Designing a minibinder against cystatin Pr15a

This site on cystatin Pr15a, from Platymeris rhadamanthus, mixes nonpolar side chains with exposed loop backbone and scattered charges. The chemical problem was to cover the greasy surfaces without stranding polar groups away from water. No experimental measurements were used, and all structures and outcomes were computational predictions.

Target sequence: TPKVCAGCPVEVDPNREDIKKSLAHVMAAKNSPDELVRIIKASTQVVNGIKYKVVFEVKNPSTNQVKICKTAYVSRPWEYEGYNVLEFGCKA

Starting binder, 66 residues: MKFEDLSKTQQKILTFYKEAFEQNPQLRKYAKLIVKQFIELGKNYKGTDEFVKGFLEFAHDYLESQ

Predicted starting complex, target first:
């Protein structure tokens, strides 16, 4: 029987404003050249702060190449501004 | 202990999680994890162990009551 996970990720509406705004900040911080097409999936998790995991689609405006990307980042505003990006990667 | 007795940082932490739980009600069941993490962080806080313990007990009750 699966145990109740203390601090398990909880899937959330990927269109929620906090997901859109935080992802935009992360993409800007990474100097991503890609344009966001859509957010596919998002989750939040209680940690020291709130950890976000986001799966999203981007398009390179120069090549029109589309990629599926995943990122994980933590909001902890009492310690730092912005987000601590733990993972950011894309696959064509 | 009252919310107003907390430091600015402690108030900011509690306000952050209160708002997070309002947006994500399913996360309220993890309020104990937050207290556990703050107990671990309290080992590194400046101040007395009694103050840190009182803060963490208050924080748990505050988040559970929301």
């Amino acid at each position: 029987t699966p145990k109740v996970c203390a601090g398990c990720p909880v899937e959330v509406d990927p269109n929620r404003e906090d997901i859109k705004k935080s992802l935009a900040h992360v993409m800007a911080a990474k100097n991503s050249p890609d344009e966001l097409v859509r957010i596919i999936k998002a989750s939040t998790q209680v940690v020291n702060g709130i950890k976000y995991k986001v799966v999203f689609e981007v398009k390179n405006p120069s090549t029109n190449q589309v990629k599926i990307c995943k990122t994980a980042y933590v909001s902890r505003p009492w310690e730092y501004e912005g987000y601590n990006v733990l993972e950011f990667g894309c696959k064509a | 202990m009252k919310f107003e007795d907390l430091s600015k940082t402690q108030q900011k932490i509690l306000t952050f999680y209160k708002e997070a739980f309002e947006q994500n009600p399913q996360l309220r069941k993890y309020a104990k994890l937050i207290v556990k993490q703050f107990i671990e962080l309290g080992k590194n806080y400046k101040g007395t162990d009694e103050f840190v313990k009182g803060f963490l007990e208050f924080a748990h009750d505050y988040l559970e009551s929301q």

In the starting model, the binder's first helix laid K12, I13, F16 and Y17 against target W78, and Y17 hydrogen-bonded to the backbone of target V47 and G49. The following loop reached target V10 and R16, while the second helix covered target V46 through N48.

The first step, I13→V, was predicted to weaken binding relative to the start. Binder I13 had rested against target W78, and with valine the binder could not be placed reliably. Valine is one carbon smaller, so it may have fallen short of the ring. Isoleucine stayed.

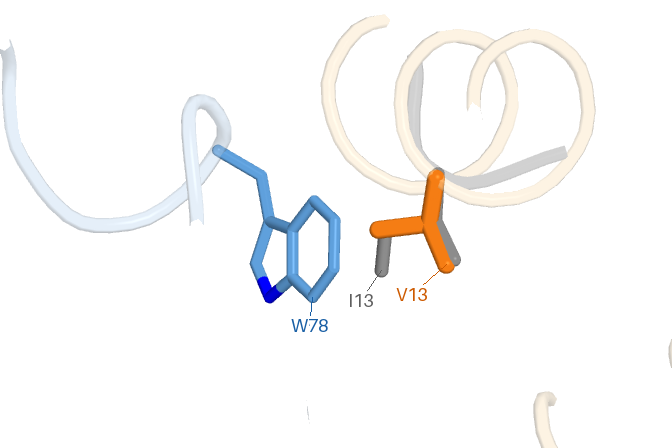
I13→V beside target W78, with the old side chain gray, the new one orange and the target blue. Dashes in these pictures mark polar contacts in a single prediction; the text follows the consensus of the predictions, so the two can differ.

With N24→D, binding was expected to increase over the start. In the binder's loop, a hydrogen bond to target R16 became a salt bridge, joined by a hydrogen bond to target T44. A negative charge of nearly the same shape plausibly suited the arginine better. The change was kept.

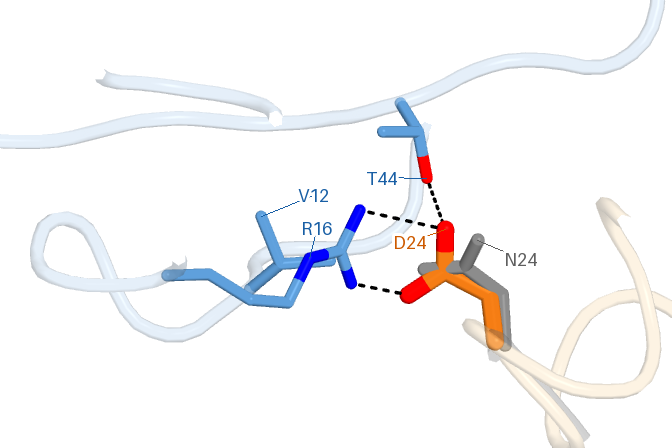
N24→D with target V12, R16 and T44.

For T9→K, predicted binding deteriorated against the best design so far. In the first helix, lysine lay against target W78, which threonine had only grazed, but binder L27 and Y30 lost contact with target V10 and G7, respectively. Those losses may have outweighed the gain, and threonine stayed.

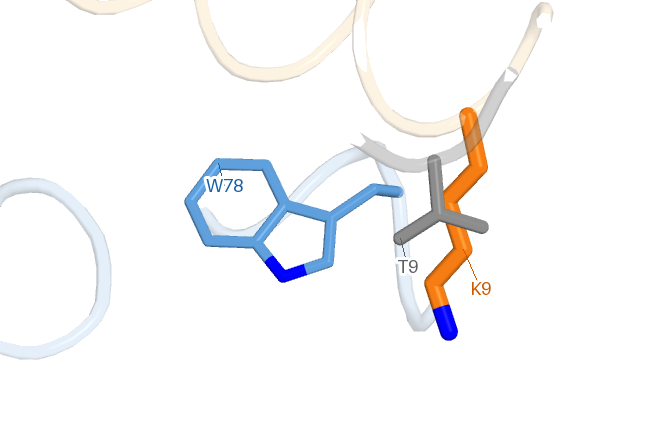
T9→K beside target W78.

With Q23→L, Y30→N and L41→E in place, the modelled binder underperformed the best design so far. Binder L23 touched target D18, and E41 formed a salt bridge with target K3. However, N30 traded the tyrosine's contacts with target G7, C8 and V46 for V10, and the binder shifted. No single change could be blamed, and all were dropped.

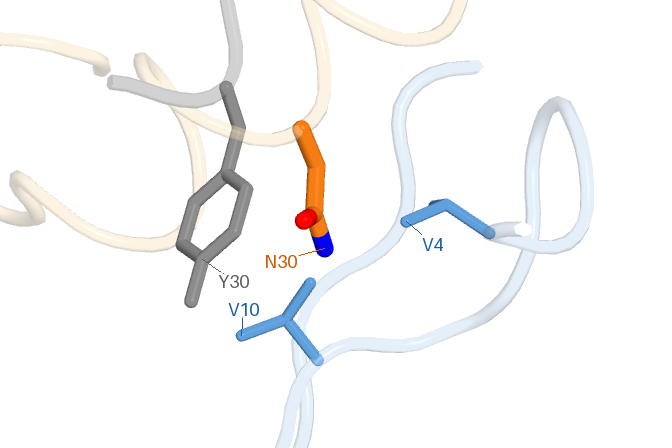
Y30→N with target V4 and V10, the old binder overlaid on the new pose.

The variant with Y30→N, L33→E and H60→L was predicted to bind far less strongly than the best design so far. No reliable placement emerged. Binder Y30 and L33 had covered target A6 through C8 from the second helix, whereas H60 had no lasting contact. Making that face polar may have hurt, though the changes were not separated. None was kept.

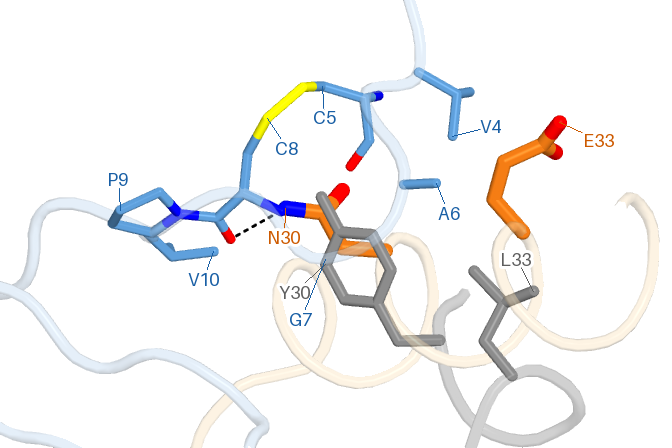
Y30→N and L33→E with target V4 through V10.

Relative to the best design so far, K12→F with Q37→I was predicted to bind far worse. Binder K12 had only brushed target P77 and W78, and Q37 target V47 and N48, yet the variant found no convincing position. Such light contacts did not explain the loss. Both changes were discarded.

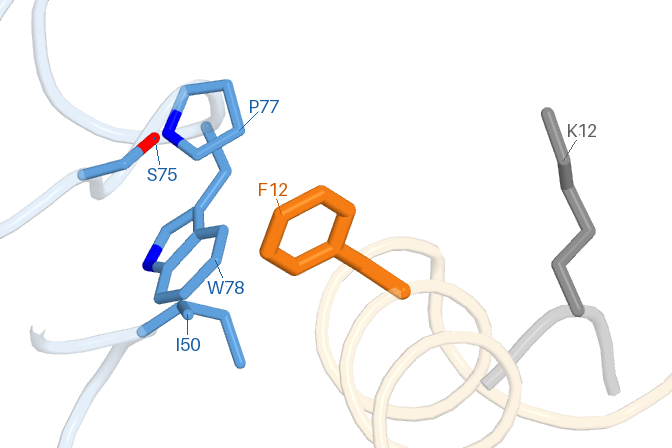
K12→F with target I50, S75, P77 and W78, the old binder overlaid on the new pose.

After L33→I, binding was expected to rise above the best design so far. Both side chains rested on target A6 from the second helix, so the contacts gave no explanation, although isoleucine's different branching might have fitted more snugly. The change was carried forward.

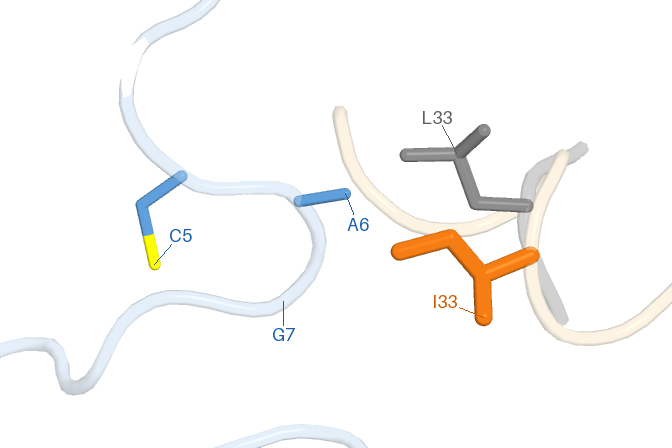
L33→I with target C5, A6 and G7.

For L27→Y with G54→A, computed binding improved on that design. The binder shifted: its loop residue 27 left target V10, T44 and V46 to touch V4 and hydrogen-bond to the C5 backbone. Binder K12 gained a hydrogen bond to the backbone of target P77, while binder D24 lost its salt bridge and hydrogen bond. Position 54, in the third helix, made no lasting contact, but alanine generally stabilizes helices relative to glycine. Both changes were kept, with the credit unresolved.

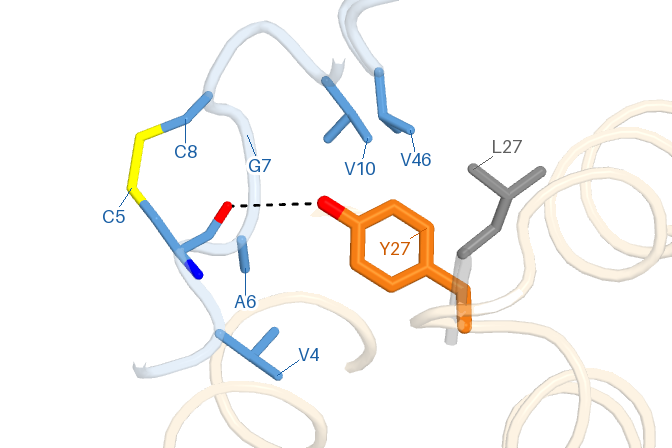
L27→Y with target V4, C5, V10 and V46, the old binder overlaid on the new pose.

The Q23→N variant was predicted to bind about as strongly as the best design so far. At the end of the first helix, the shorter amide lost a side-chain hydrogen bond to target R16 but retained the backbone one. New third-helix contacts with target K3, V4 and A6 may have compensated. Glutamine stayed.

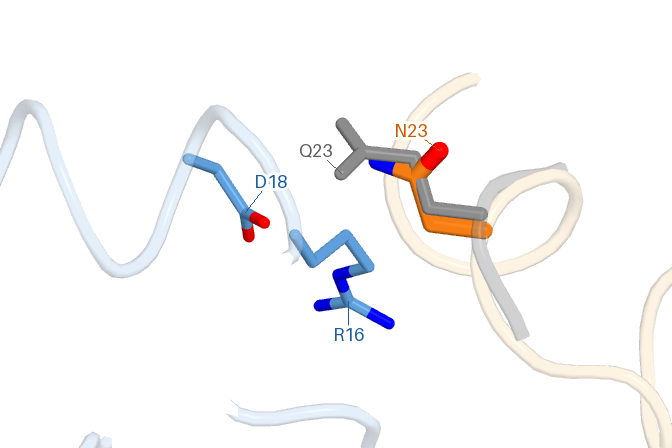
Q23→N with target R16 and D18.

With H60→P in place, the modelled binder fell behind the best design so far. Histidine had touched target A6 and G7, whereas proline reached only A6. Proline lacks a backbone NH and may have distorted the third helix. Other contacts rearranged, including a new salt bridge from binder D61 to target K3, but the change was dropped.

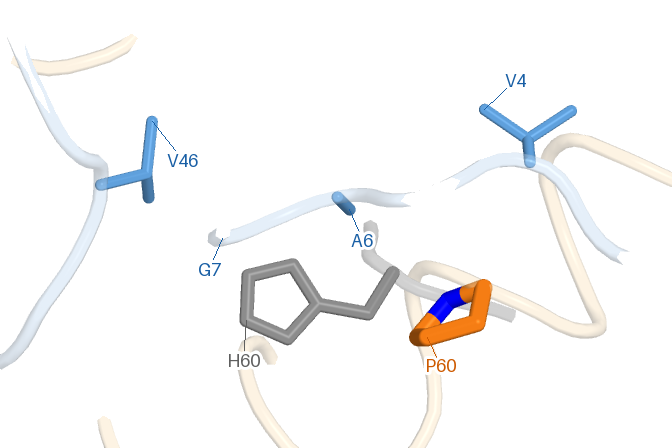
H60→P with target V4, A6, G7 and V46.

Relative to the best design so far, I13→F was predicted to bind far worse. Isoleucine's contact with target W78 gave way to a complex that could not be modelled with confidence. Since smaller valine had also lost ground, this position seemed to need a particular size and shape. Isoleucine remained.

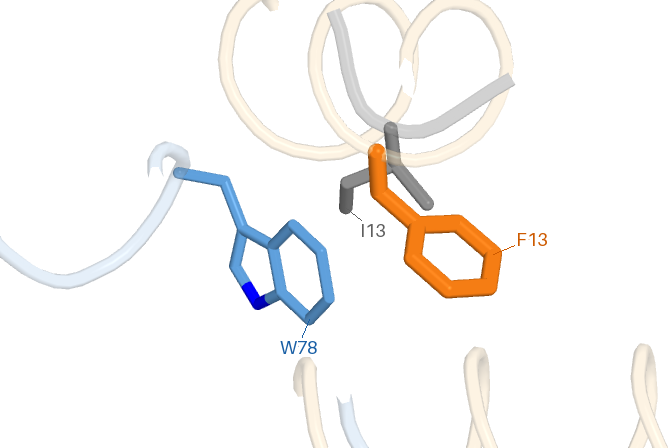
I13→F beside target W78.

With K12→M, Y27→L and H60→P together, binding was expected to stay level with the best design so far. Binder M12 still touched target W78 but lost the hydrogen bond to P77, while binder L27 and P60 made only glancing contacts. Because proline alone had hurt, the other changes apparently offset it. The set was not adopted.

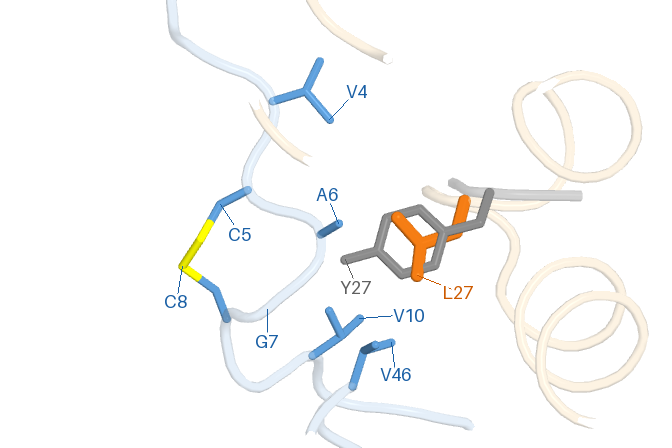
Y27→L, from the combined changes, with target V4, C5, A6 and V46.

For Y27→L alone, predicted binding improved slightly on the best design so far, and the change was kept. Leucine held the contact with target V4 without the hydrogen bond to C5, suggesting that bond was dispensable. The binder now differed from the one following L33→I only by G54→A, which pointed to alanine as the source of the earlier paired gain.

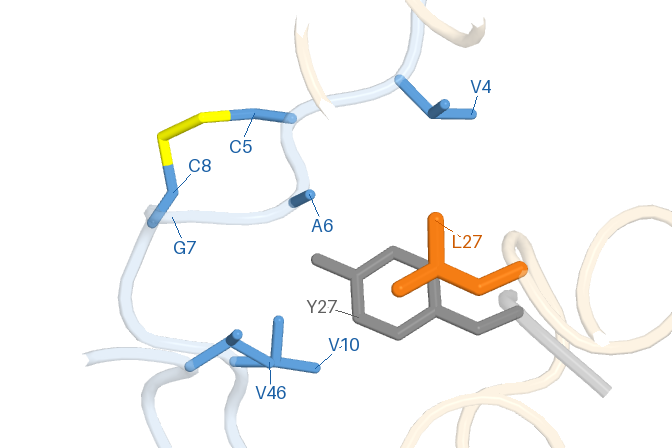
Y27→L with target V4, C5, A6 and V46.

With T9→M in place, the modelled binder matched the best design so far. Methionine leaned on target W78 more fully than threonine, but binder L27 lost target V4. As with lysine, extra contact from this position brought no net benefit, and threonine stayed.

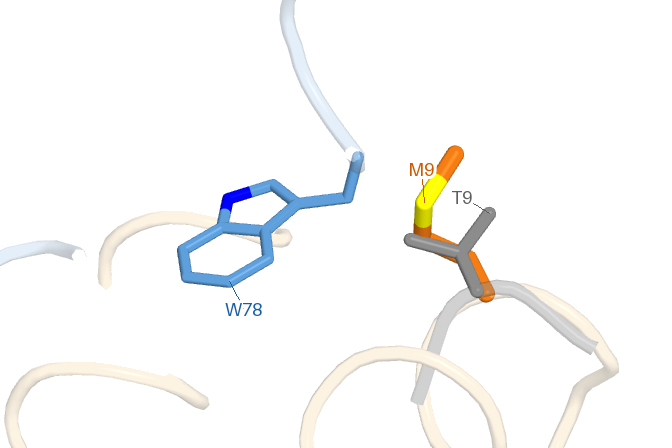
T9→M beside target W78.

The V52→E variant was predicted to bind less strongly than the best design so far. From the third helix, valine had nestled against target N48 and W78. Glutamate still touched W78, adding a salt bridge to target R76 and a hydrogen bond to the G49 backbone. The cost of stripping water from a charge may have exceeded those gains. Valine was retained.

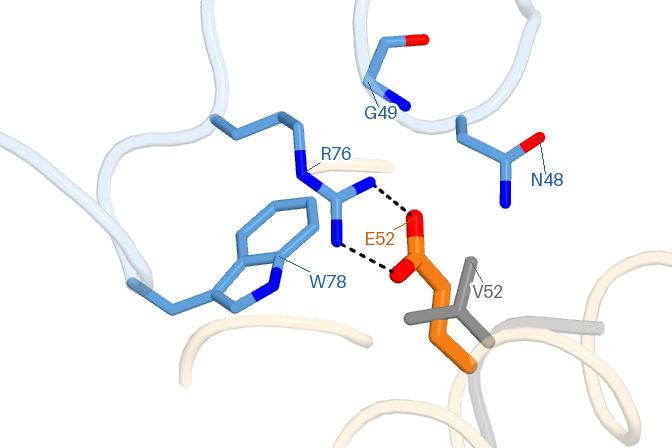
V52→E with target N48, G49, R76 and W78.

Relative to the best design so far, the combination of K12→R, Q23→N and A59→V was predicted to bind better. Binder R12 reproduced lysine's contacts with target P77 and W78, binder N23 made a backbone hydrogen bond to target R16, and V59 in the third helix just reached target A6. These modest differences singled out no cause. All three were carried forward.

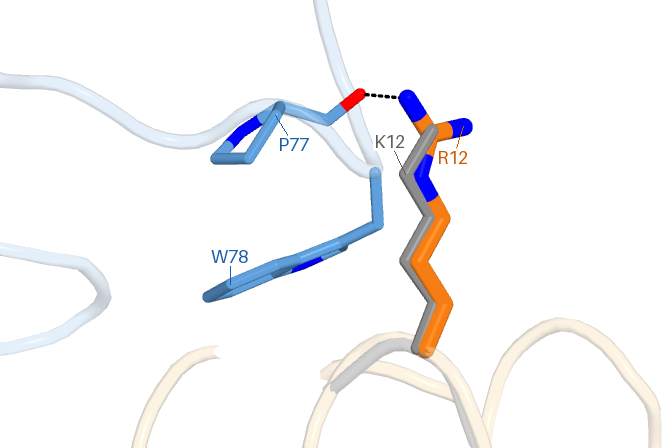
K12→R with target P77 and W78.

After D49→L, binding was expected to fall far below the best design so far. Binder D49, in the third helix, had sat near target E79, yet removing that like-charge pairing left no dependable model of the complex. The contacts did not explain this, though aspartate may have supported the binder's own fold. It stayed.

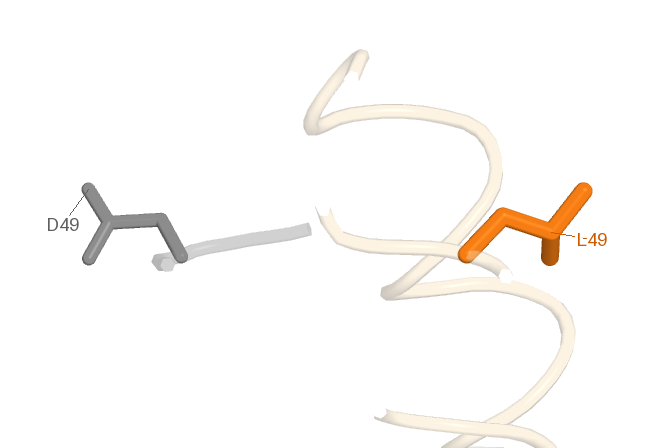
D49→L, the old binder overlaid on the new pose, with no target residue near enough to draw.

The best design overall carried K12→R, Q23→N, N24→D, L33→I, G54→A and A59→V. It was predicted to bind far better than the start, with a confidently modelled interface.

Final sequence: MKFEDLSKTQQRILTFYKEAFENDPQLRKYAKIIVKQFIELGKNYKGTDEFVKAFLEFVHDYLESQ

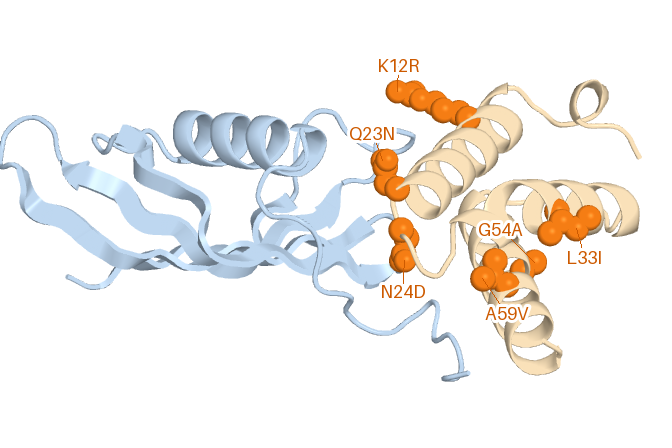
The final complex, with the target pale blue, the binder pale orange and side chains that differ from the start as orange spheres.

The predictions favored a nonpolar core around target W78, built from binder I13, F16, Y17 and V52, with Y17 also bonding to the backbone of target V47 and G49. Position 13 did best as isoleucine, and position 52 preferred valine to a charge. Binder A20 and F21 covered target I50 and V46, while binder L27 and L63 met target V4. Polar side chains completed the interface, with binder R12 at the target P77 backbone and binder E64 paired with target K3.

The predictions also favored helix-friendly alanine at binder position 54. Binder D24 and I33 helped when introduced, although neither was among the final contacts. The changes to avoid were resizing I13, charging V52, placing lysine at 9, introducing proline alone at 60 and replacing D49 with leucine. Losing Y30 also looked unfavorable, but was only tested in combination.